# Reading an Interface One Mutation at a Time: A Minibinder on a CHAP Domain

Our target was a CHAP domain-containing protein from Lactococcus; the sequence shown may be only one domain of it. Its partner was a 93-residue minibinder. Everything here, structures and binding outcomes alike, was computed from modeled complexes; nothing was measured.

Target sequence: MISQLANQWYAYFNGSGSSGGDIKLLNDVLGKKVGTGQCYALSDYYVNSISGFHLQGLCAFNIGSDNFSAFTSHGWKVIMKPKSSDLVAGAVVNWEFGAVAGLVSKNPYGHTGVIGSVKGNNFTTYEQNVGGVQIVQKMNRTWDSSITSIAIPPQGDKK

Starting binder sequence: LDDVALLLGFLRASRSGGLFSDEARQRVVEQLMRRVRAVAPGLSDEDVEVIAVKAYMAFREIVRRTGLGPRDEPELERRLDAIIRRLVREEQQ

Predicted starting complex, target first:
């Protein structure tokens, strides 16, 4: 109970203190099915809610490259093959197909989610379809080289 | 076959920024999985799906590199079939 509460307070502070009010979009759908329940649908919901465009392409591992122009024209920064130090709260994060970070075996599409908080090489995420569970969940992740890209939302006026 | 036309339409819609949906992604994968099953009926659904996605990526690269389009459907059909058969052989080794 106490350690669980302390973890909840830590996530709350880091989420709200890292990149502003866009995390509310994710908290509003926590425990719910977004779109088809695929991981891609959650990241698309988030991007569309912030910037008004939809993600294109088939595979999550290609989100950064397939949408590079759409992201940058809407004020997002895309980092291909990011280092651990590039990870920031509020960024869309995309992993290579077959990555082992708690995904279904083989997972040919790769995976995508949204970073909630970052501490060193560790970060939390909002994800959907982890282990085939088609609801939005928070996950604990560690950076590795299977991350294909991140897309950092515009840092404009958060009221 | 209709599914080469579907793949080309999907690739074009993605590049043009047209309206896009999770259902369109699922339809493309379902069509490719049917082709894979026709070549390799003994593979698990998971393995069939892996091959289907790999076939999509290979087909996408061929279209990008060669510029082949709707008027080249017989050639694209042949190339897609060749891709799938190669990927099935690799899986069964």
């Amino acid at each position: 109970m106490i350690s669980q509460l302390a973890n909840q307070w830590y996530a709350y502070f880091n989420g709200s203190g890292s990149s502003g009010g866009d995390i509310k979009l994710l908290n509003d759908v926590l425990g719910k099915k977004v779109g088809t329940g695929q991981c891609y649908a959650l990241s698309d919901y988030y991007v569309n809610s912030i910037s008004g465009f939809h993600l294109q392409g088939l595979c999550a591992f290609n989100i950064g490259s397939d949408n590079f122009s759409a992201f940058t024209s809407h004020g997002w920064k895309v980092i291909m093959k990011p280092k651990s130090s590039d990870l920031v709260a509020g960024a869309v994060v995309n992993w290579e197909f077959g990555a082992v970070a708690g995904l279904v075996s083989k997972n040919p599409y790769g995976h995508t989610g949204v970073i909630g908080s970052v501490k060193g090489n560790n970060f939390t995420t909002y994800e959907q379809n982890v282990g085939g569970v088609q609801i939005v969940q928070k996950m604990n992740r560690t950076w590795d080289s299977s991350i294909t890209s991140i897309a950092i939302p515009p840092q404009g006026d958060k009221k | 076959l209709d599914d080469v036309a579907l793949l080309l339409g999907f690739l074009r819609a993605s590049r043009s920024g047209g309206l896009f949906s999770d259902e369109a992604r699922q339809r493309v994968v379902e069509q490719l999985m049917r082709r894979v099953r026709a070549v390799a009926p003994g593979l698990s659904d998971e393995d069939v799906e892996v091959i289907a996605v790999k076939a999509y990526m290979a087909f996408r690269e061929i279209v990008r590199r060669t510029g082949l389009g709707p008027r080249d459907e017989p050639e694209l059909e042949r190339r897609l079939d060749a891709i799938i058969r190669r990927l099935v052989r690799e899986e069964q080794q």

The starting design sat on a patch built from target helices and loops. From binder helix 1, Phe10 packed on target Gly57 and Leu58, while Ser14 touched Gln56, as did Phe20 in the following loop. On helix 2, Asp22 hydrogen-bonded to target Thr36, and Arg25 reached Tyr40, Leu58 and the backbone of Leu55 and Gly57. Val29 met Leu58 and Tyr109. Helix 3 brought Glu46 and Asp47 to Lys106, Glu49 to Tyr109, Val50 and Val53 to Pro108, and Arg60 into a salt bridge with Asp66.

Each variant was compared with the baseline, meaning the best design so far. Most carried paired mutations, so their separate effects often cannot be untangled.

## 1. Ser14 and Glu49

With serine 14 to leucine and glutamate 49 to phenylalanine in place, binding was predicted to be far weaker than for the baseline, which stayed as it was. Ser14 had rested on target Gln56, and Glu49 had hydrogen-bonded to Tyr109. The model found no reliable placement for the variant, so its new contacts can't be read. One plausible cause is that two polar side chains became greasy ones beside polar partners.

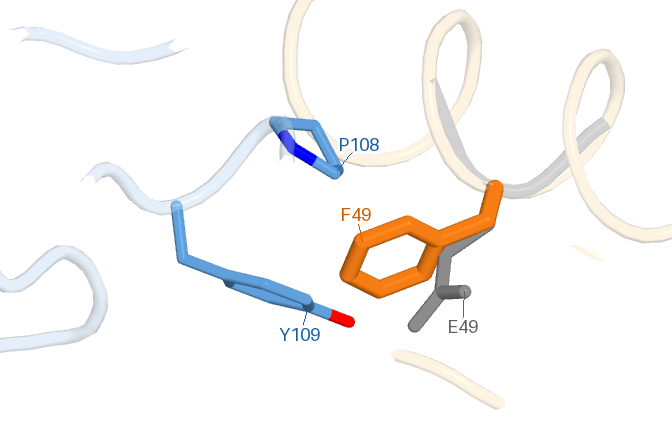
Glutamate 49 to phenylalanine, laid onto the earlier design's pose, with the old side chain gray, the new one orange, and target Pro108 and Tyr109 blue. Throughout, dashed lines are the polar contacts of just the one model drawn; only those that persist from model to model count as bonds in the text.

## 2. Ser14 and Val53

The predicted effect of serine 14 to methionine plus valine 53 to lysine was strongly negative, and the baseline stood. Val53, on helix 3, had packed on target Pro108 and Tyr109. Again the modeled complex was too uncertain to show what replaced those contacts. Lysine's charge may suit that nonpolar packing spot poorly, though the Ser14 mutation could share the blame.

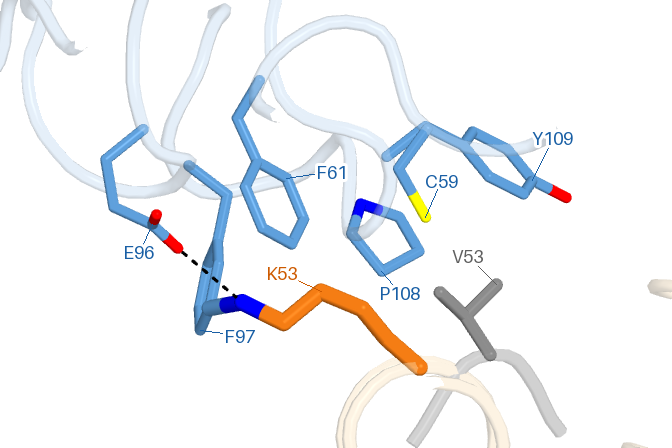
Valine 53 to lysine, near target Cys59, Phe61, Glu96, Phe97, Pro108 and Tyr109.

## 3. Phe20 and Arg60

For the variant with phenylalanine 20 to tyrosine and arginine 60 to threonine, predicted affinity fell below the baseline, which was kept. In the loop, Tyr20 actually gained ground: it packed on target Leu55, Gln56 and Gly57, and hydrogen-bonded to Gly57's backbone. At the far end of helix 3, however, Thr60 left Asp66 without its salt bridge. Losing that charge pair may have outweighed the loop's gains.

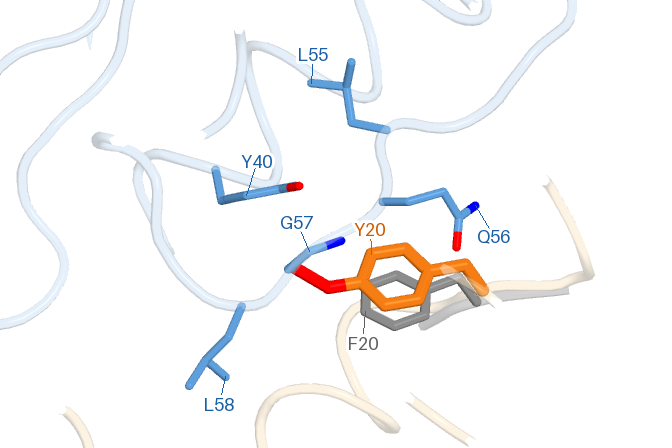
Phenylalanine 20 to tyrosine, beside target Tyr40, Leu55, Gln56, Gly57 and Leu58.

## 4. Gln26 and Val29

Glutamine 26 to valine and valine 29 to alanine, both on helix 2, were predicted to improve binding over the baseline. This variant became the new baseline. Gln26 had only brushed target Thr36 and Gln38; Val26 packed on Thr36. Ala29 gave up Leu58 but kept Tyr109. Nearby, Arg25 now packed on Gly57 and Glu49 on Pro108. The smaller Ala29 may have allowed a closer fit, but the pair was tested together.

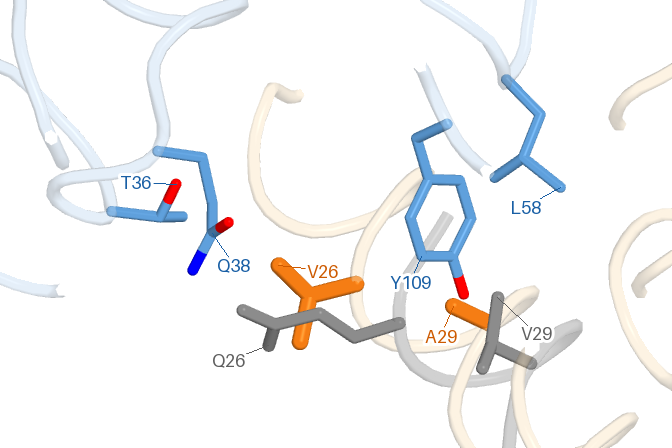
Valine 29 to alanine and glutamine 26 to valine, with target Thr36, Gln38, Leu58 and Tyr109.

## 5. Phe20 and Ile62

A binder carrying phenylalanine 20 to lysine and isoleucine 62 to valine was predicted to form its complex more readily than the baseline, and it was carried forward. The local contacts don't explain this. Phe20 had packed on target His54, while Lys20 held no lasting contact, and residue 62 touched nothing on the target before or after. Elsewhere, Arg15 gained a hydrogen bond to His54's backbone, and Val50 packed on Lys106.

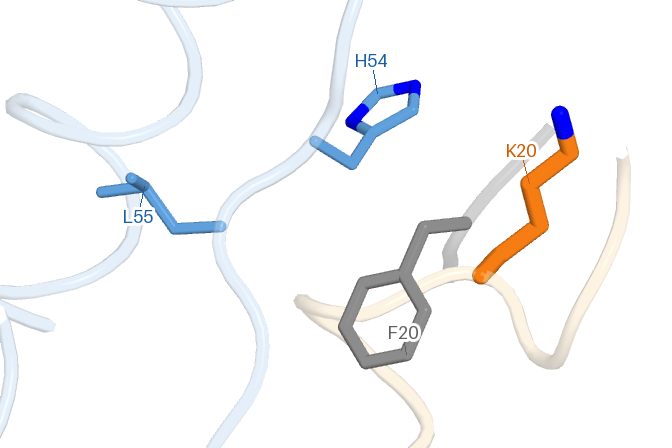
Phenylalanine 20 to lysine, near target His54 and Leu55.

## 6. Arg15 and Glu49

Arginine 15 to lysine with glutamate 49 to tyrosine was predicted to push binding far down from the baseline, which remained in place. Arg15 had packed on target Phe53, Gln56 and Ala70, with hydrogen bonds to Asn67 and His54's backbone. Lys15 kept the charge but only grazed Gln56. Tyr49 held Pro108 but lost Tyr109, and the contacts of Glu46 and Asp47 with Lys106 disappeared. Lysine's single amine probably couldn't replace arginine's broader, multiply bonding group.

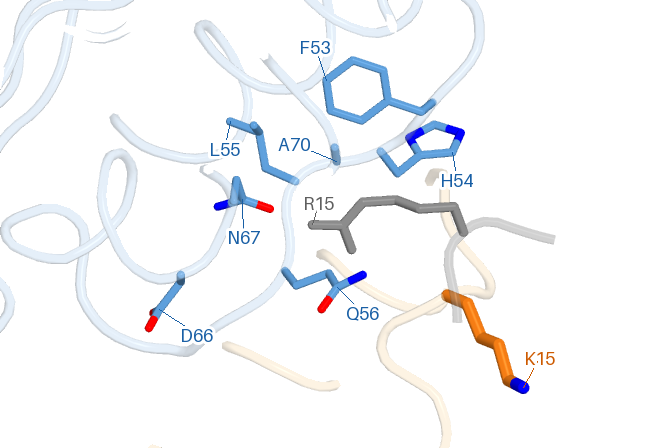
Arginine 15 to lysine, with target Phe53, His54, Leu55, Gln56, Asp66, Asn67 and Ala70.

## 7. Asp22 and Glu46

With aspartate 22 to valine and glutamate 46 to threonine, predicted binding was much weaker than for the baseline, which stayed. Val22 packed on target Thr36, Tyr40, Ala41 and Asp44, a wider spread than before, yet Asp22's hydrogen bonds to Thr36 were gone. Thr46 kept Lys106 but lost its bond to Ser105. The likely lesson is that extra greasy packing didn't repay the lost polar contacts.

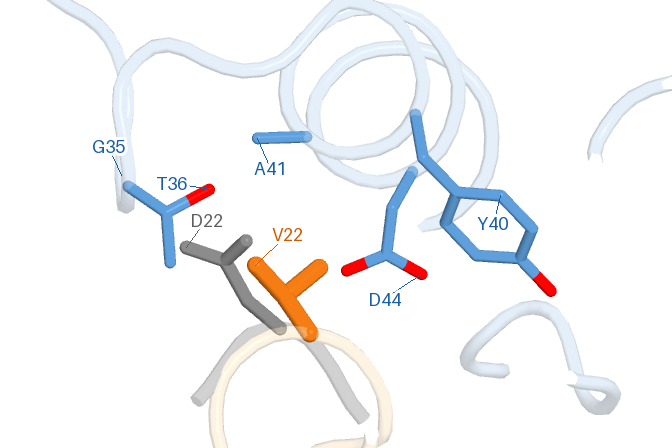
Aspartate 22 to valine, with target Gly35, Thr36, Tyr40, Ala41 and Asp44.

## 8. Arg25 and Glu49

The predicted effect of arginine 25 to glutamate and glutamate 49 to arginine was strongly negative, so the baseline held. Arg25 had packed on target Tyr40, Gly57 and Leu58 while bonding to the backbone of Leu55 and Gly57. Glu49 had packed on Pro108 and Tyr109. No dependable arrangement emerged for the variant. Reversing the charge at both positions probably upset the local polar match.

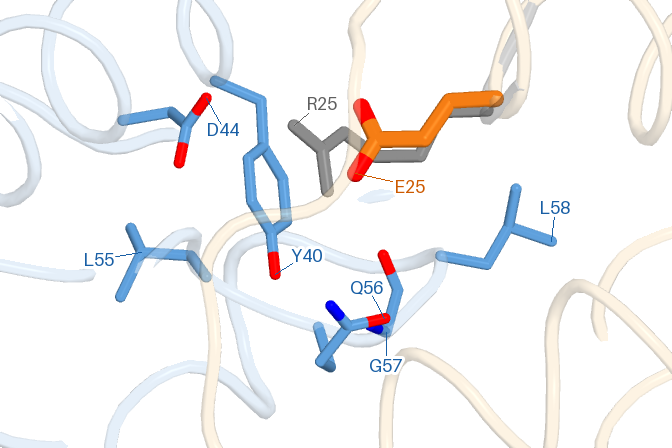
Arginine 25 to glutamate, laid onto the earlier design's pose, with target Tyr40, Asp44, Leu55, Gln56, Gly57 and Leu58.

## 9. Ala29 and Arg60

For alanine 29 to tyrosine together with arginine 60 to aspartate, predicted affinity dropped below the baseline, which was retained. Tyr29 did pack on target Tyr109, where Ala29 had made only light contact. But Asp60 now carried the same negative charge as its former partner, target Asp66, so the salt bridge was lost. Arg15 also lost its bond to His54's backbone. The lost charge pairing is a reasonable suspect.

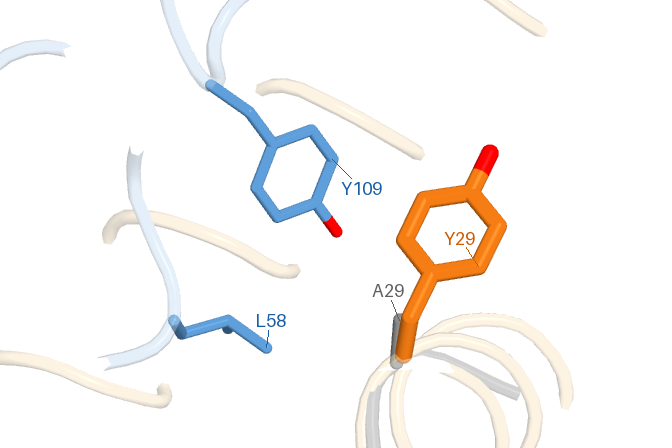
Alanine 29 to tyrosine, with target Leu58 and Tyr109.

## 10. Leu8 and Gly18

Leucine 8 to threonine and glycine 18 to alanine were predicted to raise binding above the baseline, and this variant replaced it. Residue 8 on helix 1 touched no target residue either way. In the loop, Ala18 just reached target Gln56, while the backbones of neighboring Gly17 and Leu19 hydrogen-bonded to Gln56. Ser14 also bonded to Gly57's backbone. Alanine is less flexible than glycine, which may have steadied the loop; the contacts don't reveal what Thr8 contributed.

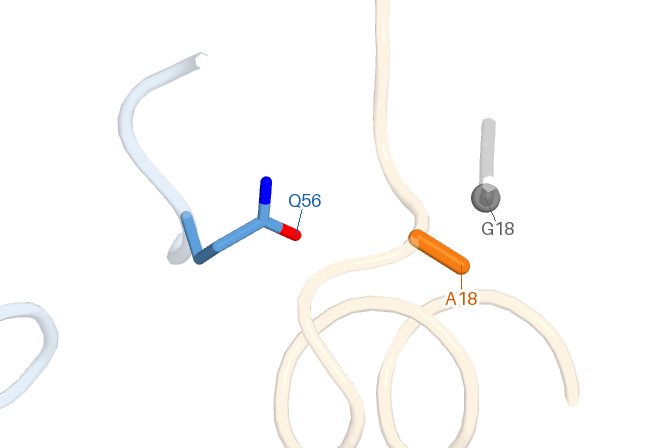
Glycine 18 to alanine, beside target Gln56.

## 11. Ala52 and Glu91

A binder with alanine 52 to valine and glutamate 91 to valine was predicted to form its complex less readily than the baseline, which was kept. Val52 merely skimmed target Tyr109, and residue 91, on helix 4, stayed clear of the target. Meanwhile, Ser14's bond to Gly57's backbone and Gly17's backbone bond to Gln56 vanished. Val53 gained packing on Cys59. The bulkier Val52 may have shifted the fit slightly, but that is only a guess.

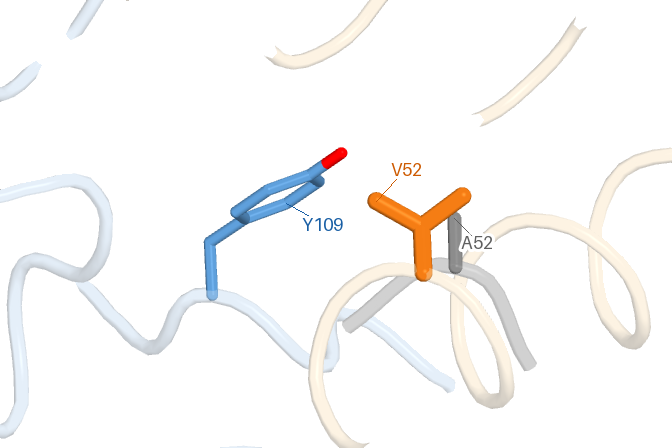
Alanine 52 to valine, near target Tyr109.

## 12. Glu49 and Val50

Aspartate at 49 and isoleucine at 50, replacing glutamate and valine, were predicted to lower binding relative to the baseline, which stood. Asp49 still packed on target Pro108 but no longer on Tyr109, perhaps because its side chain is shorter. Ile50 kept Val50's contact with Pro108. Further off, Met57 lost Phe61, and Gly17's backbone lost its bond to Gln56.

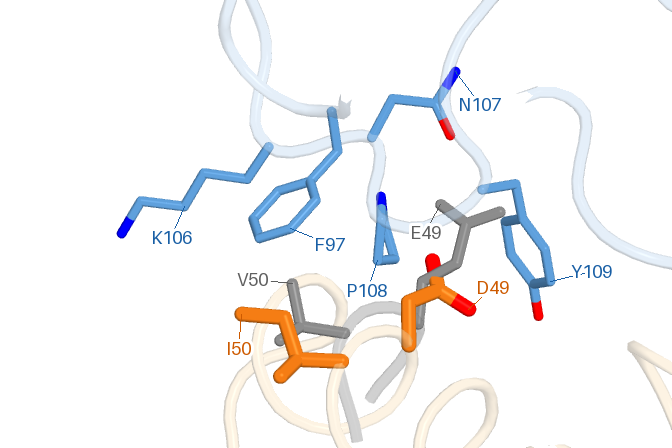
Glutamate 49 to aspartate and valine 50 to isoleucine, with target Phe97, Lys106, Asn107, Pro108 and Tyr109.

## 13. Leu7 and Met57

With leucine 7 to alanine and methionine 57 to leucine, binding was predicted to be far weaker than for the baseline, which went unchanged. Met57 had packed on target Phe61; Leu57 made only faint contact with Cys59, Phe61 and Asn62. Residue 7 never touched the target, yet Phe10, also on helix 1, lost both Gly57 and Leu58. Losing that aromatic packing may explain much of the drop, whichever mutation caused it.

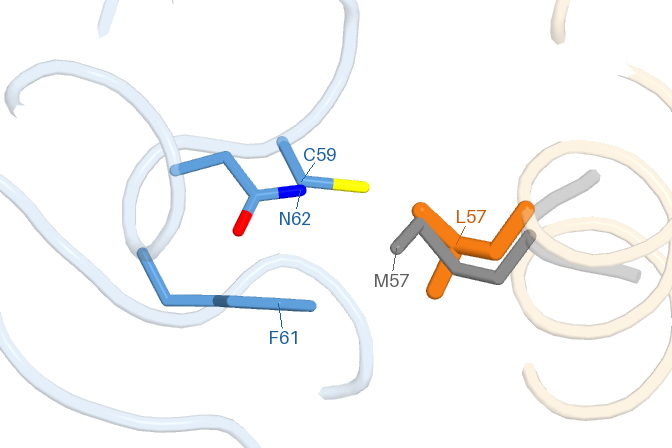
Methionine 57 to leucine, with target Cys59, Phe61 and Asn62.

## 14. Phe10 and Met57

The predicted effect of phenylalanine 10 to histidine plus methionine 57 to alanine was strongly negative, and the baseline remained. Phe10 had packed on target Gly57 and Leu58, and Met57 on Phe61. The variant's placement was too unsure for its contacts to be trusted. Histidine is more polar than phenylalanine, and alanine much smaller than methionine, so both nonpolar contacts were probably weakened.

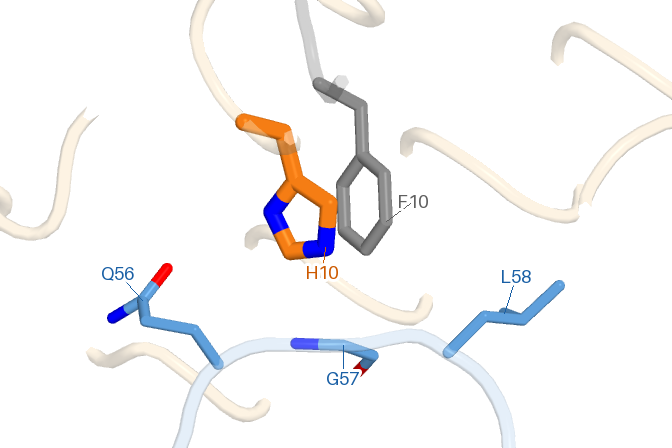
Phenylalanine 10 to histidine, with target Gln56, Gly57 and Leu58.

## 15. Arg25 and Glu46

For arginine 25 to phenylalanine with glutamate 46 to leucine, predicted affinity fell far below the baseline, which was retained. Arg25 had bonded to the backbone of target Leu55 and Gly57, and Glu46 had formed a salt bridge with Lys106. Neither replacement can carry a charge or make such side-chain hydrogen bonds, a likely reason the model found no convincing complex.

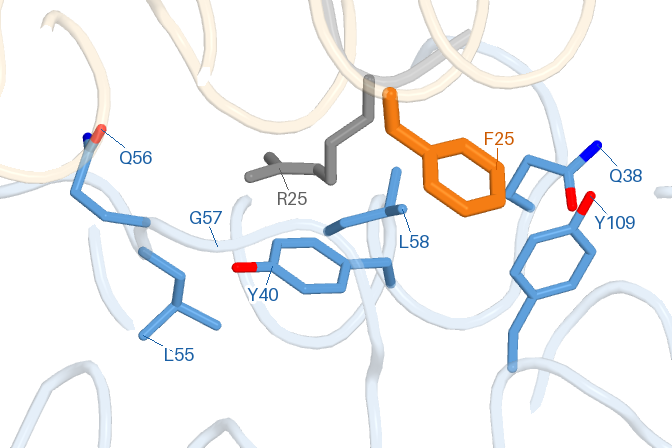
Arginine 25 to phenylalanine, with target Gln38, Tyr40, Leu55, Gln56, Gly57, Leu58 and Tyr109.

## 16. Asp22 and Arg60

Aspartate 22 to threonine and arginine 60 to lysine were predicted to cut binding sharply from the baseline, which stayed. Lys60 preserved the salt bridge with target Asp66. Thr22, though, only grazed Thr36, losing Asp22's hydrogen bond and its packing on Ala41; Glu23 and Val26 also let go of Thr36. The contacts therefore point toward position 22, where an uncharged side chain may have been a poor substitute, without proving it.

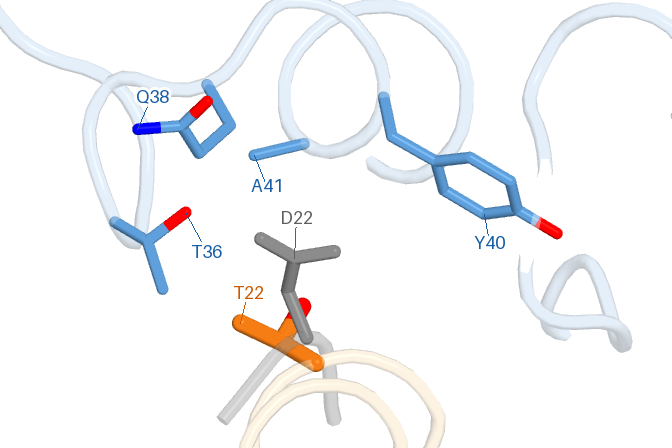
Aspartate 22 to threonine, with target Thr36, Gln38, Tyr40 and Ala41.

## 17. Asp22 and Ala29

With aspartate 22 to lysine and alanine 29 to serine, predicted binding was far weaker than for the baseline, which held. Asp22 had hydrogen-bonded to target Thr36, while Ala29 had lightly touched Tyr109. The model could not settle the variant against the target. Swapping a negative charge for a longer, positive side chain at 22 is a plausible source of trouble, but Ser29 was never tested alone.

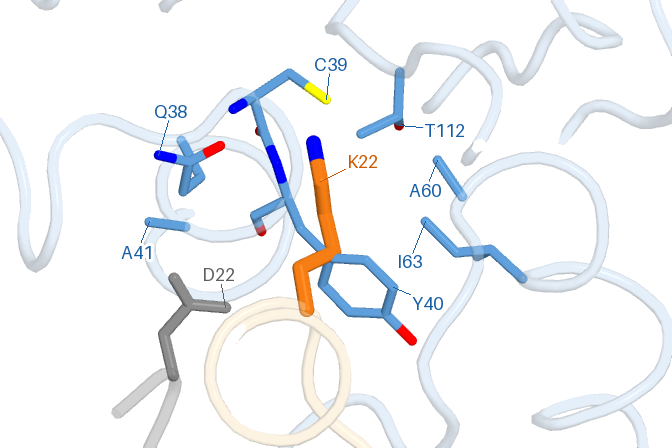
Aspartate 22 to lysine, laid onto the earlier design's pose, with target Gln38, Cys39, Tyr40, Ala41, Ala60, Ile63 and Thr112.

## 18. Glu49 and Leu68

A binder with glutamate 49 to aspartate and leucine 68 to proline was predicted to form its complex about as readily as the baseline, which was left in place. Here Asp49 kept both target Pro108 and Tyr109, unlike its showing alongside Ile50. Residue 68, in a loop, met no target residue before or after. Met57 lost Phe61. Keeping the negative charge at 49 may have helped hold the balance.

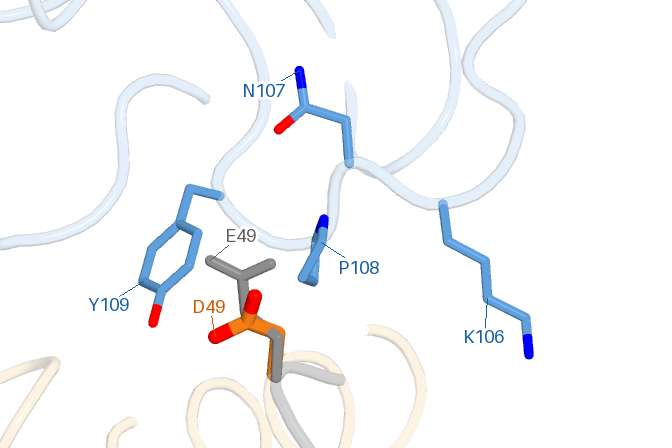
Glutamate 49 to aspartate, with target Lys106, Asn107, Pro108 and Tyr109.

## Where the series ended

The overall best was the variant that introduced Thr8 and Ala18, on top of Lys20, Val26, Ala29 and Val62. It was predicted to bind far better than the starting design.

Final binder sequence: LDDVALLTGFLRASRSGALKSDEARVRVAEQLMRRVRAVAPGLSDEDVEVIAVKAYMAFREVVRRTGLGPRDEPELERRLDAIIRRLVREEQQ

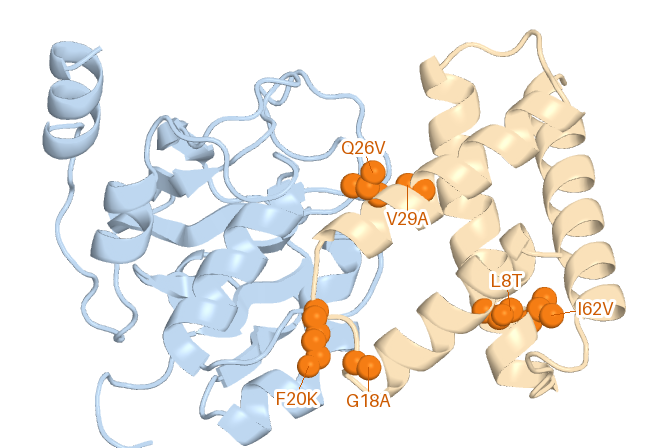
The whole final complex, with the target pale blue, the binder pale orange, and side chains that differ from the start shown as orange spheres.

## What this target wants from a binder

The predictions favor a polar anchor on helix 2. Asp22 faces target Thr36, and valine, threonine and lysine there all came with large predicted losses. Arg25 spans Tyr40, Leu58 and the backbone of Leu55 and Gly57; glutamate and phenylalanine both fared badly. Each replacement had a companion mutation, so these are strong hints, not proof.

Around that anchor, they favor nonpolar side chains: Phe10 against Gly57 and Leu58, Val53 against Pro108 and Tyr109, and Met57 against Phe61. Val26 and a small Ala29 belonged to an improved pair.

At the edges, charge appears useful. Glu46 pairs with Lys106, and a positive residue at 60 can pair with Asp66. Position 49 seems to prefer a negative side chain: glutamate served well, and aspartate held level in one pairing but not in another.

In the loop, the predictions favor Lys20 and Ala18, with backbone bonds to His54 and Gln56 nearby, and a small polar Ser14. What they advise against is greasy bulk at 14, lost or reversed charge at 22 and 25, and aromatic or positive side chains at 49. More contact alone was no guarantee: Val22 and Tyr20 both touched more of the target in variants predicted to bind less well.